# Side-chain substitutions in a minibinder against a GIY-YIG endonuclease

The target is a GIY-YIG endonuclease from Sordariomycetidae.

Target sequence: MYVIDGDGSIVKTIHKSKGAVAKLLNVQDRIITNHIDKWIKGGINGHYIFSYELDTIELEKFLEISRLRKFNNNRVWAYNASTLELISDSFSSMQKAADYFKVDYRSILNHLDTDLATLKGGKSVLLFSNELSKPEKYLLLNNIKKAVNETVSVWVYKSVNNKFILLNYNKPTFSSKLEATKELKMSAKTISRYLDTHKEYKGLYFYSVALEIN

Starting binder sequence: MSLDSFLSLILSTRDPRRKLFLFILFFDAIMREFASFRRARARARERGGGEEERRELDFRRYRLRMFLQRFRFDFREFAEENPEAAAKLIS

Here is the predicted structure of the unmutated complex.
Amino acid sequence: MYVIDGDGSIVKTIHKSKGAVAKLLNVQDRIITNHIDKWIKGGINGHYIFSYELDTIELEKFLEISRLRKFNNNRVWAYNASTLELISDSFSSMQKAADYFKVDYRSILNHLDTDLATLKGGKSVLLFSNELSKPEKYLLLNNIKKAVNETVSVWVYKSVNNKFILLNYNKPTFSSKLEATKELKMSAKTISRYLDTHKEYKGLYFYSVALEIN
Amino acid sequence: MSLDSFLSLILSTRDPRRKLFLFILFFDAIMREFASFRRARARARERGGGEEERRELDFRRYRLRMFLQRFRFDFREFAEENPEAAAKLIS
Repeated sequence: MYVIDGDGSIVKTIHKSKGAVAKLLNVQDRIITNHIDKWIKGGINGHYIFSYELDTIELEKFLEISRLRKFNNNRVWAYNASTLELISDSFSSMQKAADYFKVDYRSILNHLDTDLATLKGGKSVLLFSNELSKPEKYLLLNNIKKAVNETVSVWVYKSVNNKFILLNYNKPTFSSKLEATKELKMSAKTISRYLDTHKEYKGLYFYSVALEIN
Repeated sequence: MSLDSFLSLILSTRDPRRKLFLFILFFDAIMREFASFRRARARARERGGGEEERRELDFRRYRLRMFLQRFRFDFREFAEENPEAAAKLIS
């Protein structure tokens, strides 16, 4: 656990348990549970608790650093929303990104670290406060391809001894929702209701992508 | 399933292959929530929604941004700790 002092000097301490943090802050464990991973105003006597290390952007937002002194110091990575190619070198600030795209600063701020930005002027970009890793790019591209495809394959799994087993080994169980409705004797509405939800229907789980389980 | 429930399930999962699978589903759930948010924002703009509706939409976007940041933090840590699983995703 990470404990962050919110007085403008960042003192991070690492603790192995809620009990250790509770003792440090002289509060009951339930107070730690209620505050973990939350930006509750005032925190616990000016302290904030996270189960993970905050990135630079989150920390700057908390400390008001971006409002006055560091507001234009947040580096921005902009990617083409369709190809995930970096549009330029990273921008050294949100204002420089705004200047490049010829939009108001607020447009960059409102879209930073979200899924899609259609900026004024029709450009579709993704804006992040740090560079995308290769695994993240693959996830984003896969999601973009899924949104473009009208026909979606259906993978059907069952859970046996807490392991997912594909009913049609190494292939989609069904090539479309329509095929799945025919073979399973289920309505298309029911399949759509459970698809990608991690909800069980009659012992089965339904997904639009193959799971990496072996 | 709510995004909070998804995160709890991921954090309680120890098997790297099952955990990678849950990360993929969590990411997809976040993206679907962003798409839903965009549709709600479009409808609110067409109706000329009031200040309260705009604040609710702003809060919803902020909350989704926080989930995406948490996903990216946890997933990067997972990929560093489990390079074989991350390599399978890329290959």

All structures and binding effects described here are computed predictions that experiments would need to confirm.

## 1. Arg65Phe and Met66Trp

In the starting binder, our first baseline, Arg65 hydrogen-bonds to the backbone of target Leu109, Asn110 and Leu112, while Met66 has no steady partner. Replacing both is predicted to weaken binding, so the baseline stays. The variant cannot be placed reliably on the target. Phenylalanine cannot donate arginine's hydrogen bonds, a plausible cause, though the bulky tryptophan may contribute.

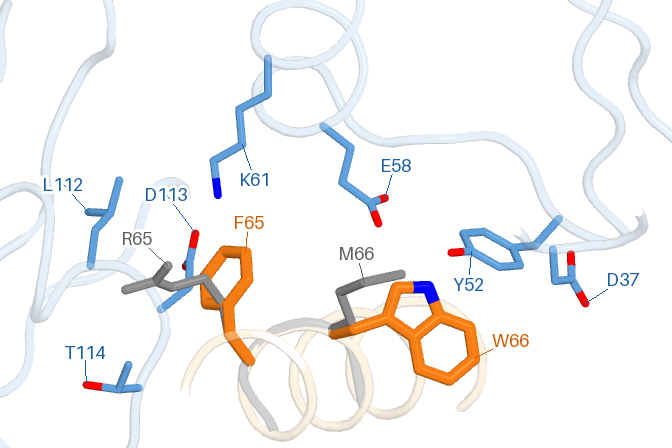
Arg65Phe and Met66Trp overlaid on the baseline pose, with old side chains gray, new ones orange and target residues, including Leu112, Asp113 and Thr114, blue. In every panel, a dashed line is a polar contact in that particular model; a bond that most other predictions lack is treated as absent in the text.

## 2. Arg17Tyr, Phe21Trp and Arg72Ser

Binder Arg17 grazes target Glu212, and Phe21 rests against target Leu211. Binder Arg72 forms salt bridges with target Asp113 and Glu136 and hydrogen-bonds to Asn130 and the Glu131 backbone. The calculation strongly disfavors this variant, which is dropped. No dependable binding mode emerges. Serine, short and uncharged, probably cannot maintain that polar network, but its effect is not isolated.

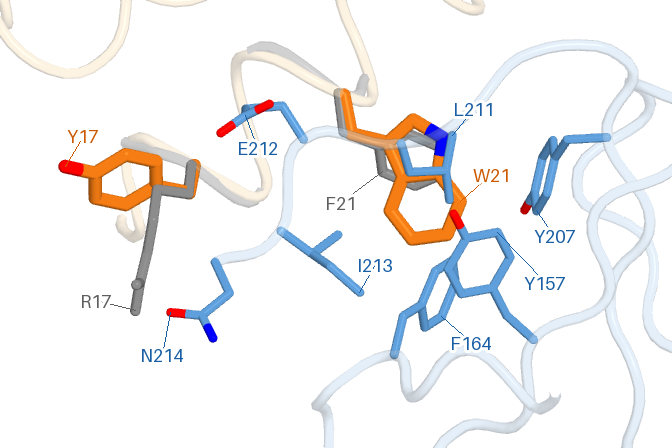
Phe21Trp and Arg17Tyr overlaid on the baseline pose near target Tyr207, Leu211 and Glu212.

## 3. Phe27Ile, Arg70Gln and Lys88His

Binder Phe27 covers target Leu139 and Leu140, whereas Arg70 and Lys88 make no lasting contact. Together the substitutions are expected to reduce affinity sharply, and none is kept. The complex is too uncertain to read. Isoleucine may not reach across the leucine patch as a ring does, and the binder also loses positive charge.

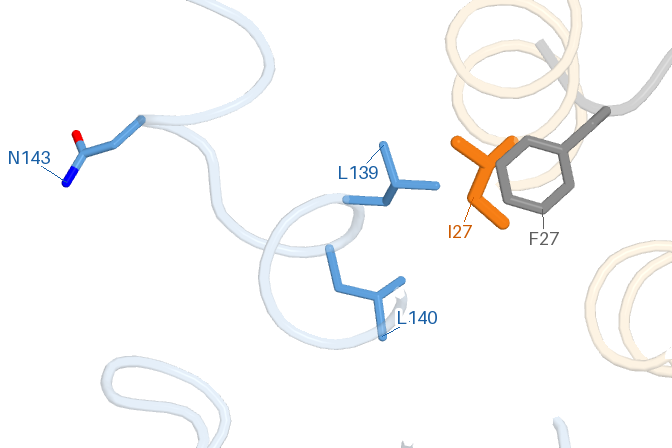
Phe27Ile beside target Leu139, Leu140 and Asn143.

## 4. Met66His and Arg72Lys

Binder Met66 has no regular target partner, while Arg72 links target Asp113 and Glu136. The predicted effect is strongly negative, leaving the baseline unchanged. The binder's placement is again unresolved. Lysine keeps the charge but lacks the broad guanidinium group that donates hydrogen bonds in several directions. With the serine variant, this suggests that position 72 needs arginine's geometry, although His66 could share responsibility.

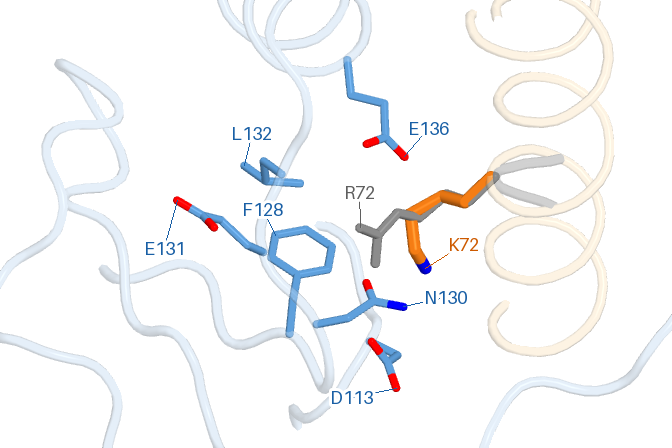
Arg72Lys overlaid on the baseline pose among target Asp113, Asn130, Glu131 and Glu136.

## 5. Ile24Val and Met31Leu

On the binder's second helix, Ile24 touches target Leu139, and Met31 lies against target Asp115 and Asn143. The pair is computed to be unfavorable and is set aside. No trustworthy pose shows why. Both replacements stay hydrophobic but have less reach, so they may leave gaps.

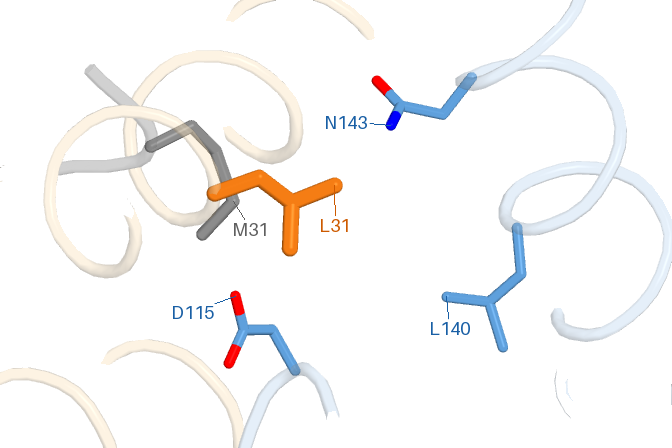
Met31Leu near target Asp115, Leu140 and Asn143.

## 6. Arg65Thr and Leu68Glu

Binder Arg65 bonds to the target backbone around Asn110, and Leu68 sits against target Thr114. This variant is predicted to weaken binding greatly, so it is discarded. Its docking is uncertain. Threonine is probably too short to make arginine's backbone bonds, and glutamate would bring negative charge into a packed site near target Asp113.

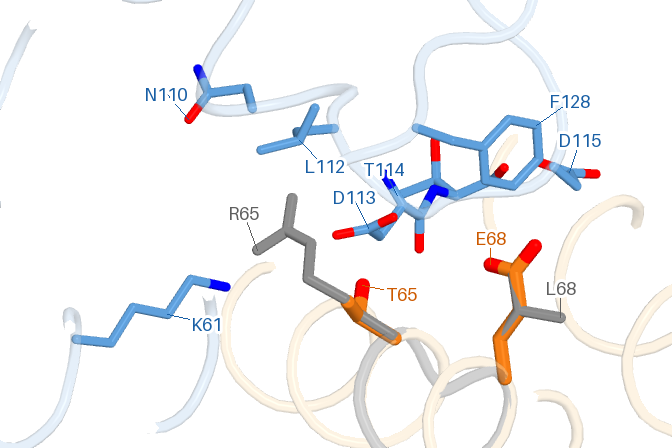
Arg65Thr and Leu68Glu overlaid on the baseline pose near target Asn110, Asp113, Thr114 and Phe128.

## 7. Leu20Lys and Phe21Met

Binder Leu20 makes no persistent target contact, and its neighbor Phe21 meets target Leu211. The variant is heavily disfavored by the calculation, and the starting design remains the baseline. No reliable arrangement is found. Position 21 may need phenylalanine's particular shape, since the tryptophan variant also fared poorly, but Lys20 could instead disturb the binder's own packing.

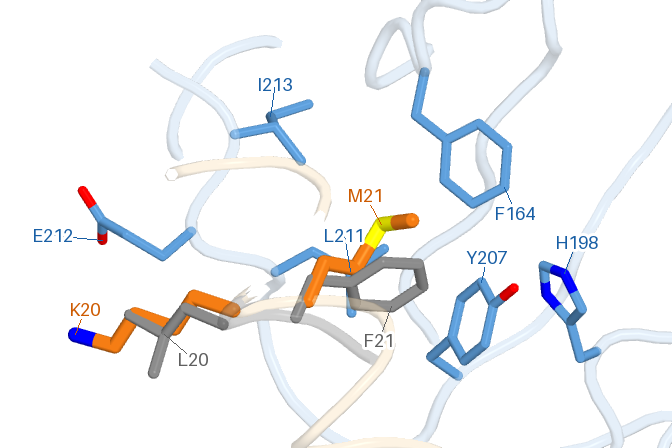
Phe21Met and Leu20Lys overlaid on the baseline pose near target Phe164, Tyr207 and Leu211.

## 8. Arg17Asn, Asp28Asn and Leu68Trp

Binder Arg17 only brushes target Glu212, Asp28 skims target Asn143 and Lys146, and Leu68 contacts target Thr114. The combination is expected to enhance affinity and becomes the baseline.

The binder shifts. Its Trp68 spreads over target Asp113, Thr114 and Phe128, Asn28 hydrogen-bonds to target Asp196, and Asn17 has no steady partner. Binder Arg32 loses its bond to the target's Asp196 backbone. The larger ring may fill the site better, and a neutral amide should suit Asp196 better than another acid, but their contributions cannot be separated.

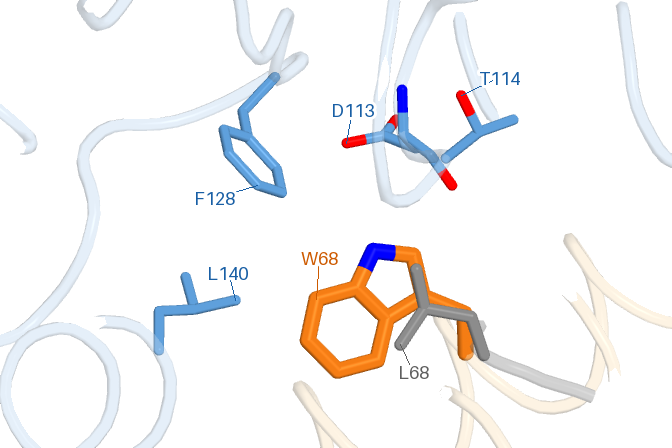
Leu68Trp among target Asp113, Thr114, Phe128 and Leu140.

## 9. Phe6Ile, Arg41Pro and Phe59Ala

Binder Phe6 lightly touches target Asp196, Thr197 and His198, Arg41 grazes target His111, and Phe59 has no stable partner. The predicted effect is large and negative, so the baseline holds.

None of the new residues engages the target steadily. The pose moves, separating binder Arg61 from target Asn110 and breaking hydrogen bonds from binder Arg65 and Gln69 to target Leu109 and Asp113, respectively. Proline may distort the second helix, and the smaller hydrophobic residues may loosen the fold.

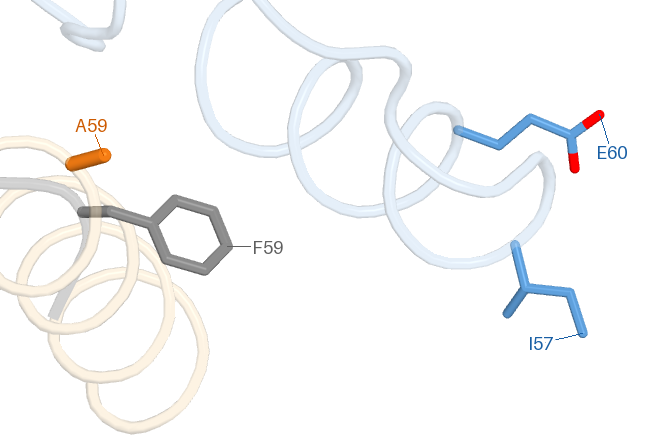
Phe59Ala with target Ile57 and Glu60.

## 10. Ala79Thr and Ile90Met

Binder Ala79 just reaches target Pro135, while Ile90, on the last helix, contacts target Lys134 and Tyr138. The calculation favors the variant, and both substitutions are carried forward. Thr79 now sits against target Pro135, and Met90 spans Lys134, Pro135 and Tyr138. Fuller coverage of this exposed helix is a likely explanation, and either residue could supply it.

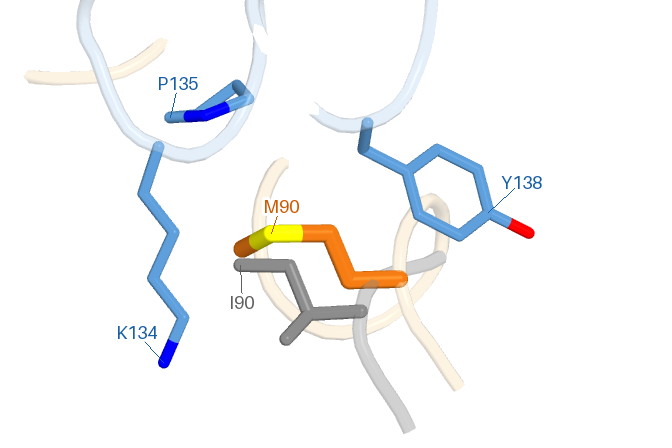
Ile90Met beside target Lys134, Pro135 and Tyr138.

## 11. Trp68Tyr

In the current baseline, binder Trp68 contacts target Asp113, Thr114, Phe128 and Leu140. Tyrosine is predicted to strengthen binding and is adopted.

Tyr68 keeps these partners except Leu140, and binder Phe71 leaves target Leu139. Elsewhere, binder Met1, Phe6 and Gln69 gain contacts with target Lys199, Thr197 and Asn72, respectively. This lone substitution earns the credit, yet local contacts do not explain the gain. Perhaps the smaller ring still fills the site while letting the whole binder settle better.

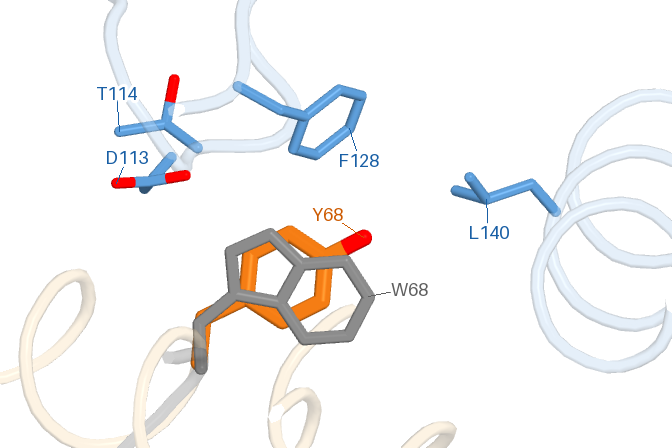
Trp68Tyr among target Asp113, Thr114, Phe128 and Leu140.

## 12. Arg76Leu and Met90Thr

Binder Arg76 forms a salt bridge with target Glu136, hydrogen-bonds to the Glu131 backbone and contacts the target's Phe71 and Ser133. Binder Met90 covers target Lys134, Pro135 and Tyr138. The substitutions are expected to reduce affinity and are not retained.

Leu76 merely brushes target Ser133, and Thr90 keeps only Tyr138. The salt bridge from binder Arg70 to target Glu64 also disappears. Lost charge pairing and thinner packing probably both matter.

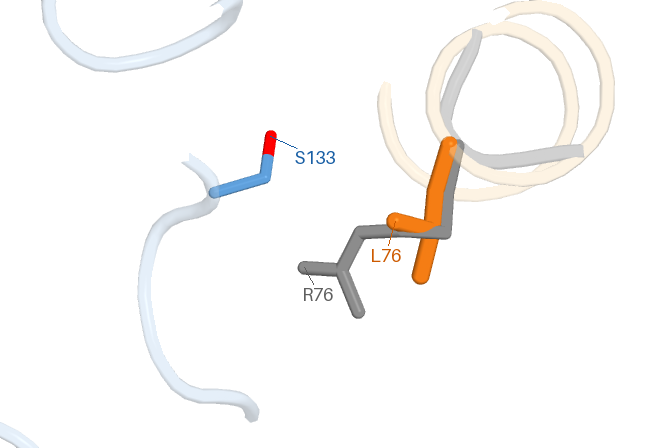
Arg76Leu near target Ser133, with the baseline binder overlaid on the new pose.

## 13. Leu9Met

Binder Leu9, on the first helix, makes only glancing contact with target His198. The predicted effect is essentially neutral, so leucine stays. Met9 has no steady partner, and binder Met1 and Phe6 lose target Lys199 and Thr197, while binder Arg38 gains packing against target Asp115. This edge of the interface seems tolerant.

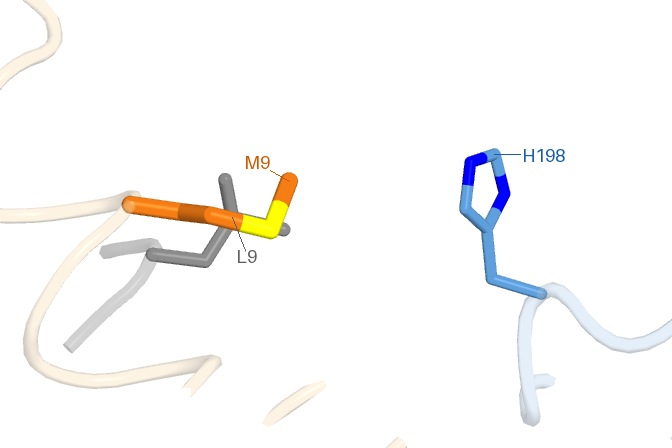
Leu9Met near target His198.

## 14. Phe6Glu, Arg76Glu and Leu89Val

Binder Phe6 rests on target Thr197, Arg76 pairs with target Glu136, and Leu89 contacts target Pro135, Tyr138 and Leu139. The variant is computed to be unfavorable, and the baseline is kept.

Glu76 puts a negative charge beside target Glu136, Val89 loses Tyr138, and Glu6 hardly reaches His198. Repulsion is a likely contributor, and the earlier leucine variant also suggests that position 76 benefits from positive charge. Neither variant isolates that position.

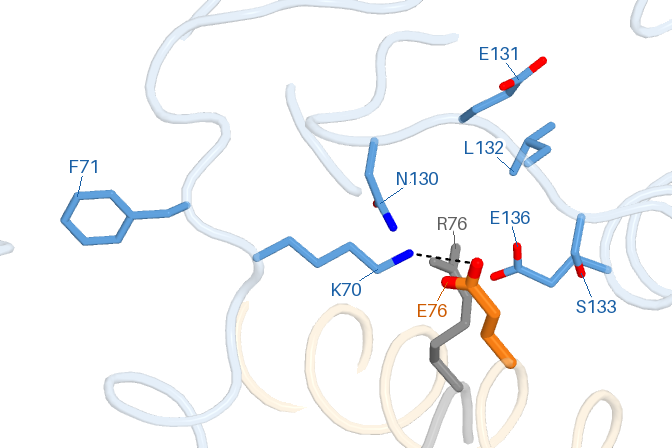
Arg76Glu near target Phe71, Glu131, Ser133 and Glu136.

## 15. Phe27Lys and Phe73Leu

Binder Phe27 lies across target Leu139, Leu140 and Asn143, and Phe73 lies across target Arg67, Leu68 and Phe71. Replacing them is predicted to weaken binding substantially, so both rings stay.

Lys27 scarcely touches the target leucines, Leu73 loses target Leu68, and binder Phe21 parts from target Leu211. A charged side chain is a poor match for a leucine patch. As isoleucine also appeared in a disfavored variant, position 27 may need a ring's breadth as well as its hydrophobicity.

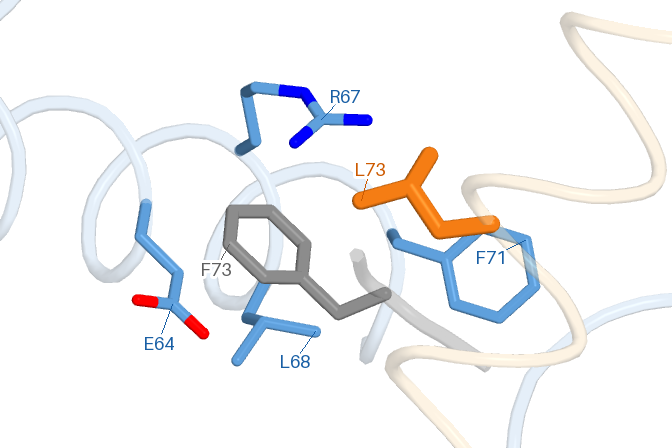
Phe73Leu beside target Glu64, Arg67, Leu68 and Phe71.

## 16. Phe37Asp

Binder Phe37 only skims target Leu116. Predicted affinity is little changed, and the baseline stands. Asp37 finds no lasting partner, and binder Arg61 and Met1 lose target Asn110 and Lys199. Even this drastic chemical change seems tolerable at the rim, probably because the ring covered little of the target.

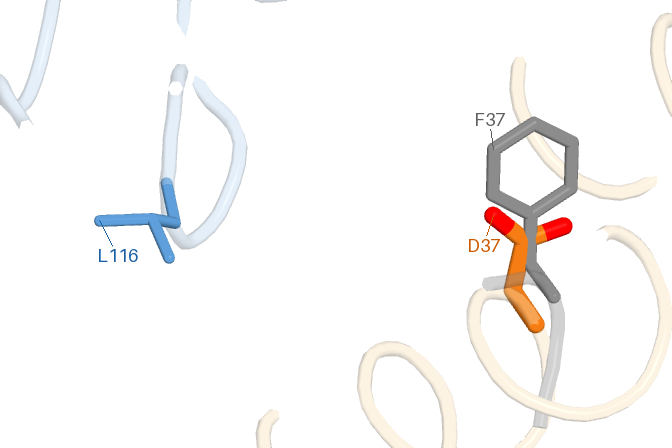
Phe37Asp near target Leu116.

## 17. Leu25Gln and Asp74Glu

Binder Leu25 nestles against target Asp196, His198 and Tyr207, while Asp74 has no steady contact. The calculation shows no clear preference, so neither substitution is adopted. Gln25 loses the leucine's contacts, Glu74 approaches the like-charged target Glu64, and binder Met1 and Phe6 lose their partners. These changes look costly and do not explain the neutral result.

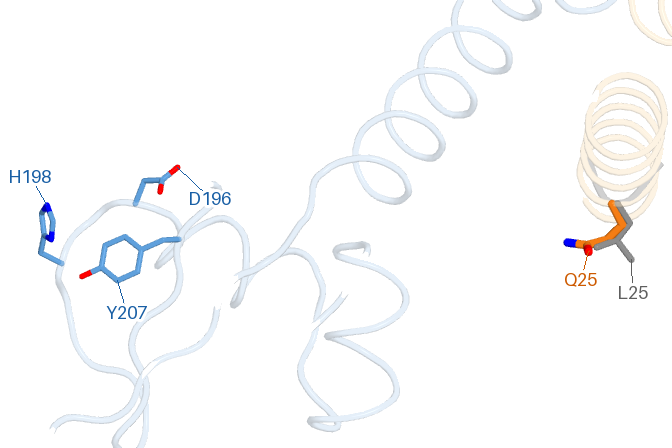
Leu25Gln near target Asp196, His198 and Tyr207.

## What the predictions favor

The best design is variant 11, which carries Arg17Asn, Asp28Asn, Leu68Tyr, Ala79Thr and Ile90Met. Its interface is modelled with confidence, and it is predicted to bind far better than the starting design.

Final binder sequence: MSLDSFLSLILSTRDPNRKLFLFILFFNAIMREFASFRRARARARERGGGEEERRELDFRRYRLRMFYQRFRFDFREFTEENPEAAAKLMS

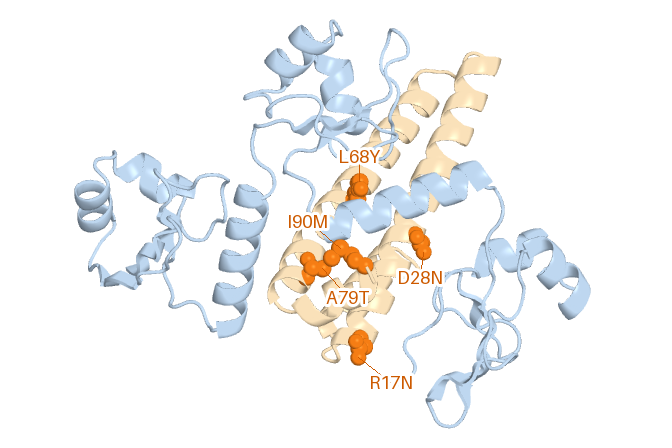
The final complex, with the target pale blue, the binder pale orange and side chains that differ from the start as orange spheres.

The predictions favor long, positively charged hydrogen-bond donors on the binder's third helix. Arg72 bridges target Asp113 and Glu136, Arg76 also pairs with Glu136, and Arg65 bonds to the backbone of target Leu109, Asn110 and Leu112. Every variant replacing one of these was disfavored, though always alongside other substitutions.

They also favor closely fitted packing. The clearest evidence is at binder position 68, where tyrosine is preferred to tryptophan against target Asp113, Thr114 and Phe128. Phenylalanine appears to suit binder position 27 over target Leu139 and Leu140, position 21 over Tyr207 and Leu211, and position 73 over Arg67, Leu68 and Phe71. Binder Thr79, Leu89 and Met90 cover the target helix around Pro135 and Tyr138, and a neutral amide at binder position 28 suits target Asp196.

Binder positions 9 and 37, and possibly 25 and 74, look more permissive. The calculations argue against acids facing target Asp113 or Glu136, charge on the target's leucine patch, proline in the binder's second helix, and shortening the side chains that carry the central contacts.